# Side-chain recognition between a minibinder and an NADPH-dependent FMN reductase

The surface covered by the binder on this Corynebacterium NADPH-dependent FMN reductase was broad and largely hydrophobic. A target strand offered its backbone for pairing, while neighbouring strands, helices and loops supplied aromatic and aliphatic side chains, with glutamates at one rim.

Target sequence: MSTICGQPQQVQAWSDAVDSCDGYIFVTPEYNHSVPGAFKNAVDSLGAEWVGKPIAYVGYSFSGGIRAVEAWRLIMANFSMKQLRTQLDISLNTDMKDGTFTPADFKAGIVENICAELEEVLS

Starting minibinder, 63 residues: EEEEEEEDDGFSSRYQRALRRIFSKALKQIVEFLAPFLSKYEIEVEEFHVSNNTFIFFIRPLQ

Folding the sequences together gives this model.
């Protein structure tokens, strides 16, 4: 999968993919207390494609990705997106055991809530 | 001047590469964890990798 942005046909395919959808779940790491630069660049390449649509966040880092998600919330507010309050914070310190993802049981419930909320907003 | 892209200070680049490997393996497992939940709802899903270690589920209602 090639990096999106900076090339007309890659941007058009990216634009078409985002524009054709009604909502999103961002699964994002936290880099330097913030969002990944390449991801931000991809988001910045679009505008109307995002506007007014629902979005949910899954952040991951050694600290749950929470600062990256807060930064995304500020960024995506620019597009008046319907940002779900329910989010999933994945801690690589506590949700990974010996390299295997073993999330705490309650996190499955959070995912179910995200999915149900997205289904409701989309209906 | 061989391997100029692989020339690093040892500490910074090696540390960042190790982090990227950890995050890449984590992302794969996180996506595999999330995907079955999405398939249980009236939500049509497309998966899209934006860049290394970042991912979007694209969502639309069924029908």
């Amino acid at each position: 999968m090639s990096t999106i942005c900076g090339q007309p046909q890659q941007v058009q395919a990216w634009s078409d993919a985002v524009d054709s959808c009604d909502g999103y779940i961002f699964v994002t790491p936290e880099y330097n207390h913030s969002v990944p630069g390449a991801f931000k660049n991809a988001v910045d390449s679009l505008g109307a494609e995002w506007v007014g649509k629902p979005i949910a966040y899954v952040g991951y880092s050694f600290s749950g990705g929470i600062r990256a998600v807060e930064a995304w919330r500020l960024i995506m507010a620019n597009f008046s997106m319907k940002q779900l309050r329910t989010q999933l914070d994945i801690s690589l310190n506590t949700d990974m055991k010996d390299g295997t993802f073993t999330p705490a049981d309650f996190k499955a419930g959070i995912v179910e809530n995200i999915c149900a909320e997205l289904e409701e907003v989309l209906s | 001047e061989e391997e100029e892209e692989e020339e690093d200070d040892g500490f910074s680049s090696r540390y960042q590469r190790a982090l990227r490997r950890i995050f890449s393996k984590a992302l794969k497992q996180i996506v595999e964890f999330l995907a079955p939940f999405l398939s249980k709802y009236e939500i049509e899903v497309e998966e899209f990798h934006v860049s290394n270690n970042t991912f979007i589920f694209f969502i639309r209602p069924l029908q």

The binder paired its second strand with target residues 22 to 27 and laid its helix across target Y60, F101 and V111. Every structure and outcome here was computed by a predictive model, and binding was never measured. Each mutant was compared with the parent sequence, the best design up to that point.

## S51P and F57K

Changing S to P at position 51 and F to K at position 57 was predicted to weaken binding. In the binder's second strand, F57 had rested against target I25 and V27. Lysine kept the backbone pairing but lost that packing, and binder L34 and L38 also lost contacts. Position 51 only grazed target A38 in either form, so a charge among hydrophobic groups was the likelier cause.

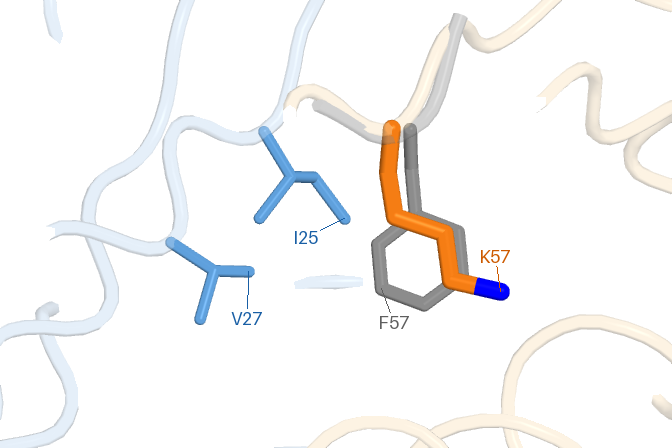
F to K at position 57 beside target I25 and V27, with the old side chain gray, the new one orange and target residues blue. Only one of the repeated predictions is pictured each time, with dashes for its possible hydrogen bonds; the text counts only contacts that most of the models share.

## L27F and F57E

The mutant with L to F at position 27 and F to E at position 57 ranked lower. Helix position 27 still met target V27 and Y60. Glutamate at 57 held target I25 but lost V27, and binder L34 and L38 again lost contacts. Despite gains elsewhere, this nonpolar patch appeared to disfavor either charge.

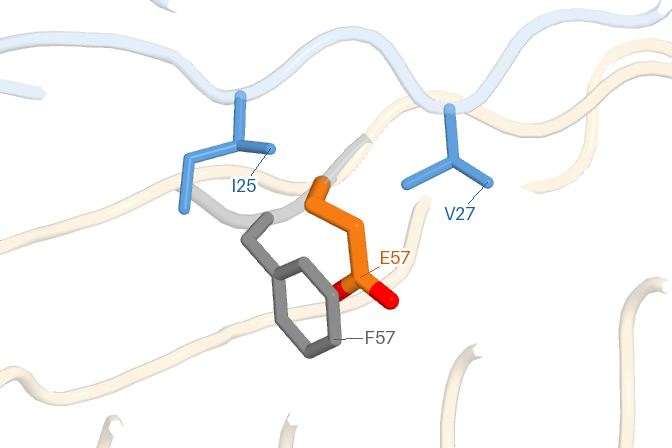
F to E at position 57, with target I25 and V27.

## V50F and R60H

Predicted binding was essentially unchanged by V to F at position 50 with R to H at position 60. The larger side chain in the first strand reached target W14 and A42 as well as F39, whereas histidine gave up arginine's hydrogen bonds to target S20. Gains and losses may have cancelled, and the parent sequence stayed.

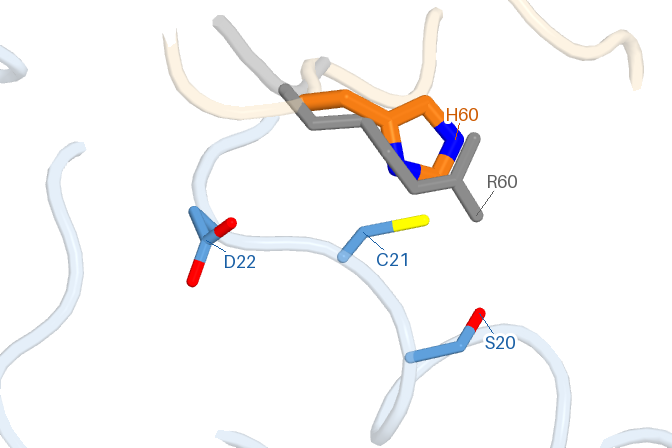
R to H at position 60, with target S20, C21 and D22.

## F23L and F33I

Together, F to L at position 23 and F to I at position 33 sharply reduced predicted binding. The helix's F23 had nestled among target P29, Y31, Y60, S61, F62 and L92, but leucine reached only Y60. Isoleucine at 33 kept target F101 and lost P103, A108 and V111. The smaller side chains probably left hydrophobic surface uncovered.

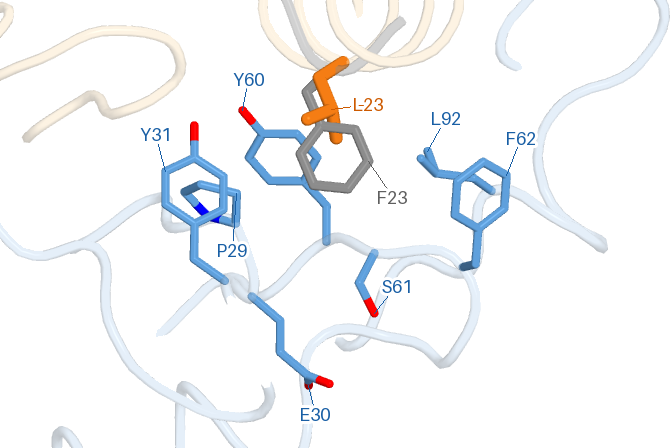
F to L at position 23, with target residues including P29, Y31, Y60 and F62.

## V50I and F55T

The combination of V to I at position 50 and F to T at position 55 was predicted to strengthen binding. Isoleucine, one carbon larger, added target W14 to the existing contact with F39. Threonine preserved the second strand's backbone hydrogen bond to target V27 but lost the side-chain packing. Better reach at 50 or threonine's preference for strands might explain the gain, although neither edit was tested alone. Both entered the parent sequence.

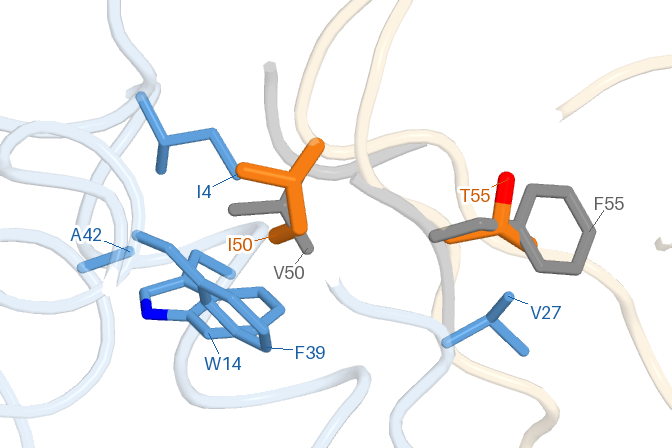
V to I at position 50 and F to T at position 55, with target residues including W14, V27 and F39.

## R20I and I50K

Editing R to I at position 20 and I to K at position 50 was expected to hurt. Helix position 20 remained at the fringe of target Y31. Lysine at 50 made no lasting contact where isoleucine had met target W14 and F39, suggesting that these rings favored a nonpolar partner.

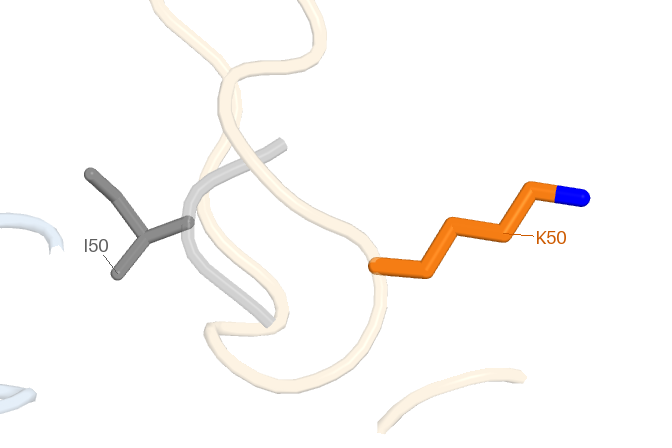
I to K at position 50, with the old binder laid onto the new pose and no target residue near enough to draw.

## F23H and F58L

With F to H at position 23 and F to L at position 58, the mutant ranked far lower. Residue 23 gained a backbone hydrogen bond to target Y60 but no longer reached S61, F62 or L92. In the second strand, leucine lost target W14 and V18. Both sites seemed to benefit from a large nonpolar ring, though their shares of the loss could not be separated.

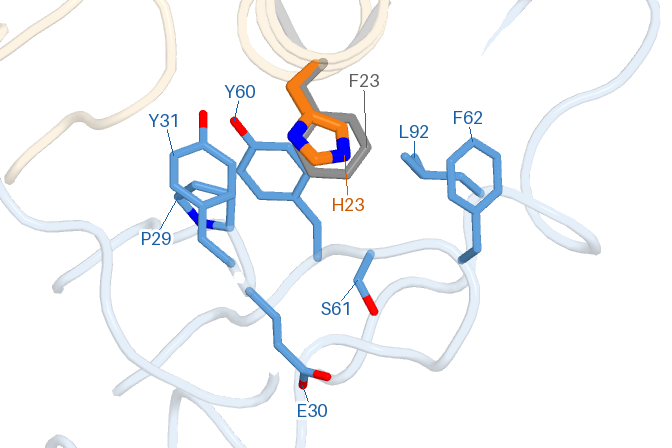
F to H at position 23, with target residues including Y31, Y60, F62 and L92.

## F33L and Y41R

Changing F to L at position 33 and Y to R at position 41 left the ranking about level, and neither edit was kept. Leucine retained only target F101. In the loop after the helix, arginine reproduced tyrosine's contacts and added a salt bridge to target E119. That bridge may have offset the lost packing, or both positions may simply have been tolerant.

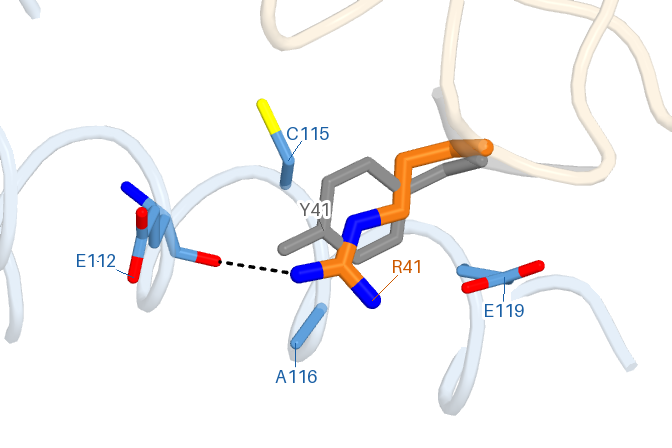
Y to R at position 41, with target E112, C115, A116 and E119.

## I22V and N53H

The mutant carrying I to V at position 22 and N to H at position 53 ranked alongside the parent sequence, which was retained. Helix position 22 stayed peripheral. Histidine in the loop maintained the hydrogen bonds to target Y31 and Y60 and also leaned against Y31, without evident net benefit.

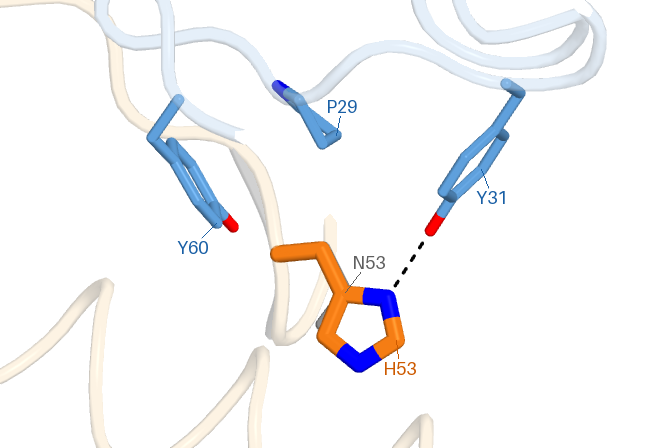
N to H at position 53, with target P29, Y31 and Y60.

## E7Q and F23V

Predicted binding was greatly reduced by E to Q at position 7 with F to V at position 23. Loop position 7 had no stable target contact before or after. Valine kept target P29, Y31 and Y60 but fell short of S61, F62 and L92. With the other edit off the interface, this was the clearest sign that the pocket needed phenylalanine's reach.

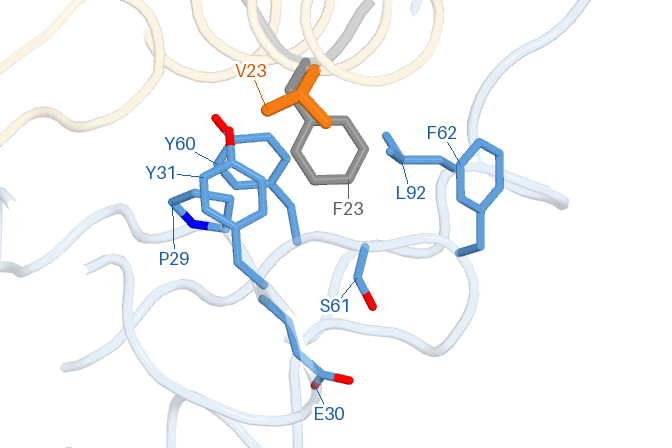
F to V at position 23, with target residues including Y60, S61, F62 and L92.

## F37V and F58E

Pairing F to V at position 37 with F to E at position 58 was predicted to weaken binding. Valine in the helix lost target A108, while glutamate lost target W14, V18 and Y24. A carboxylate probably suited that hydrophobic patch poorly, although the smaller residue at 37 may also have contributed.

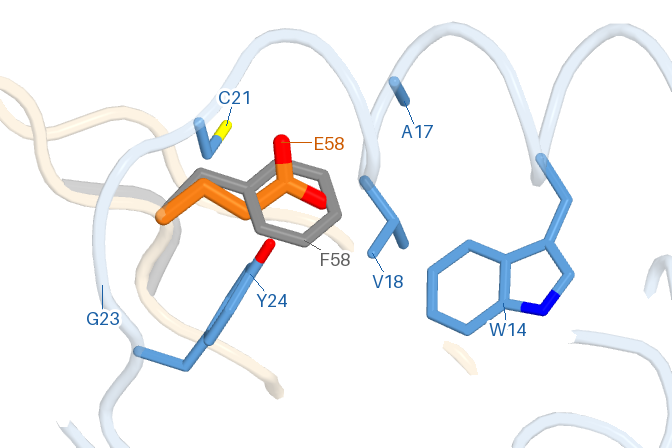
F to E at position 58, with target residues including W14, V18 and Y24.

## F33Y and N53Q

Predicted binding was improved by F to Y at position 33 with N to Q at position 53. Tyrosine kept a ring against target F101 and P103, and traded packing with A108 and V111 for a hydrogen bond to the A108 backbone. Glutamine retained the backbone hydrogen bond to target Y60 but lost the bond to Y31. The new hydroxyl was a plausible source of the gain, but its effect was not isolated. Both edits were carried forward.

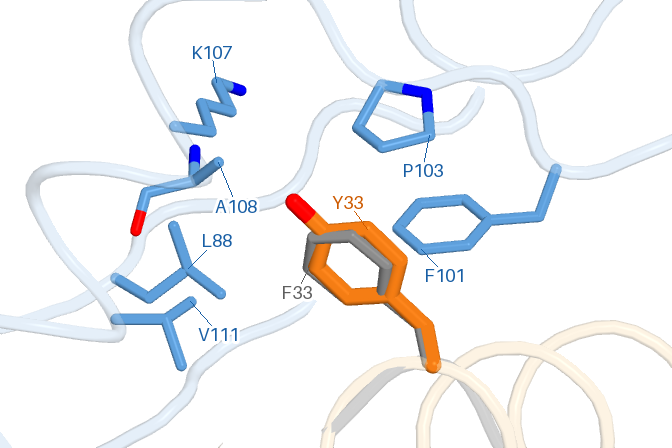
F to Y at position 33, with target residues including F101, P103 and A108.

## F48T and H49K

The edits F to T at position 48 and H to K at position 49 lowered the ranking. In the first strand, F48 had covered target I4 and W14, whereas threonine merely brushed W14. Position 49 made no persistent contact in either form, pointing to the missing ring as the likely cause.

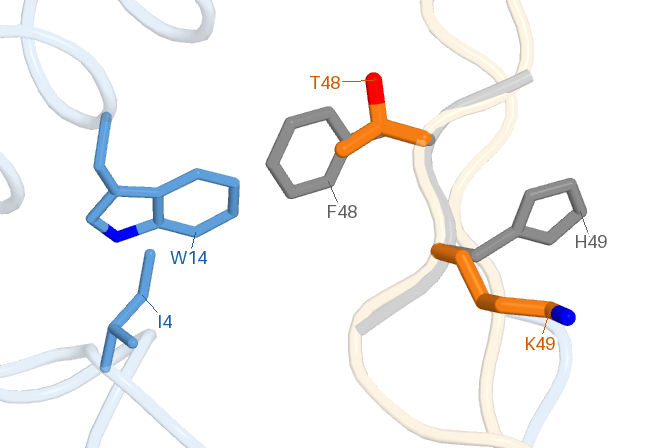
F to T at position 48 and H to K at position 49, with target I4 and W14.

## A26W and I30M

Introducing A to W at position 26 and I to M at position 30 was expected to hurt. Tryptophan added target M96, and methionine kept isoleucine's partners, target Y60, I90 and F101. Elsewhere on the helix, however, binder L19 and F23 lost target F62, and binder Y33 lost its hydrogen bond. The added bulk may have disturbed the seating of the helix.

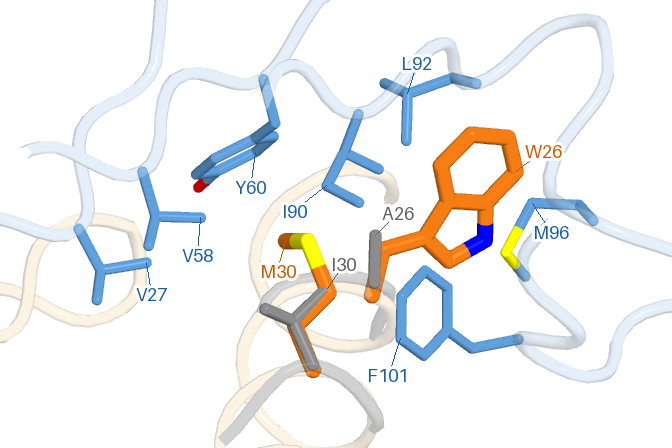
A to W at position 26 and I to M at position 30, with target residues including Y60, L92, M96 and F101.

## F11G and Y41T

Predicted binding held steady with F to G at position 11 and Y to T at position 41, and neither was adopted. Loop position 11 lay off the interface. Threonine still touched target C115 and E119 but lost A116 and the hydrogen bond to the E112 backbone, so those interactions appeared dispensable.

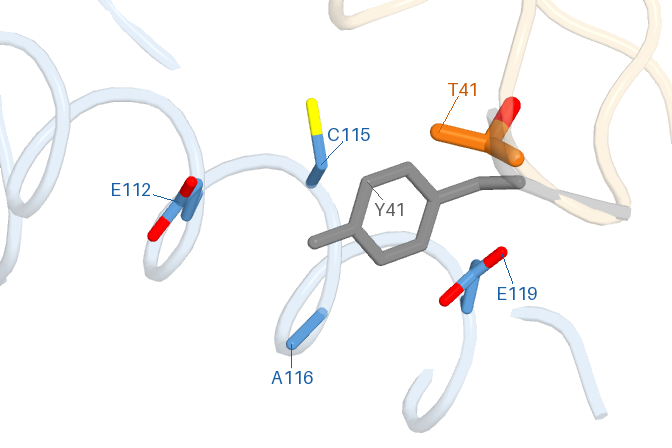
Y to T at position 41, with target E112, C115, A116 and E119.

## Q16A and I43F

Changing Q to A at position 16 and I to F at position 43 made little difference to the ranking, and the parent sequence stood. Helix position 16 did not engage the target. In the first strand, phenylalanine met only target E119, as isoleucine had, so its extra size found no new partner.

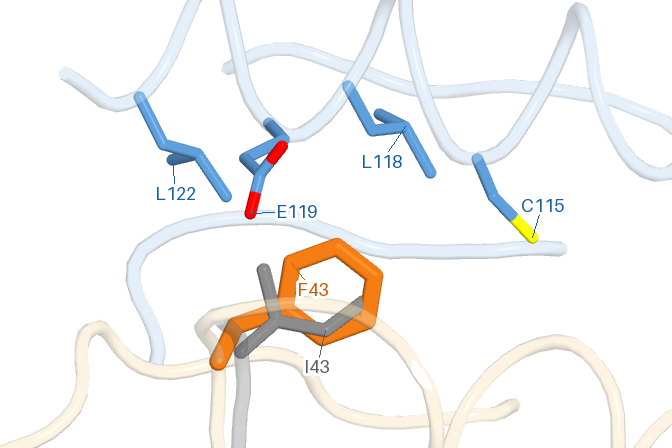
I to F at position 43, with target C115, L118, E119 and L122.

## The resulting design and the target's preferences

The best design ranked far higher than the start and had a confidently predicted interface. It carried F to Y at position 33, V to I at position 50, N to Q at position 53 and F to T at position 55.

Final sequence: EEEEEEEDDGFSSRYQRALRRIFSKALKQIVEYLAPFLSKYEIEVEEFHISNQTTIFFIRPLQ

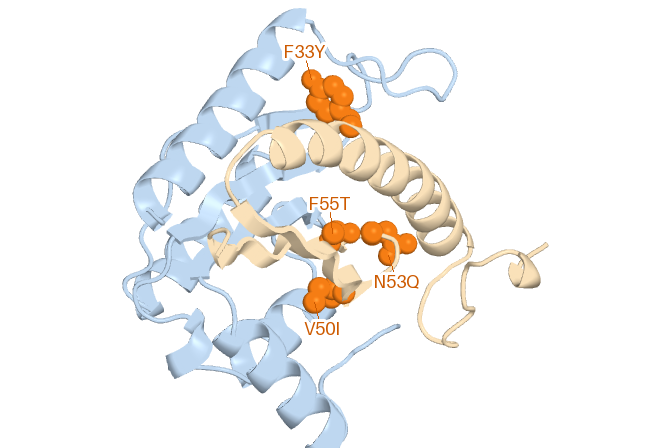
The final complex, with the target pale blue, the binder pale orange and side chains that differ from the start as orange spheres.

The predictions favored a paired strand supported by large hydrophobic side chains. Phenylalanine at binder position 23 stood out, since every mutant replacing it ranked far lower. Phenylalanine was also favored at 57 against target I25 and V27, and at 48 and 58 around target W14. The best combination placed nonpolar isoleucine at 50, threonine at 55, glutamine at 53 and a hydrogen-bonding ring at 33, while binder positions 41, 43 and 60 tolerated the alternatives tried.

Because edits came in pairs, these preferences remain inferences. The predictions argued against charges at binder positions 50, 57 and 58, smaller side chains at 23, 48 and 58, and combined enlargement at 26 and lengthening at 30, where a new contact came with the loss of established ones.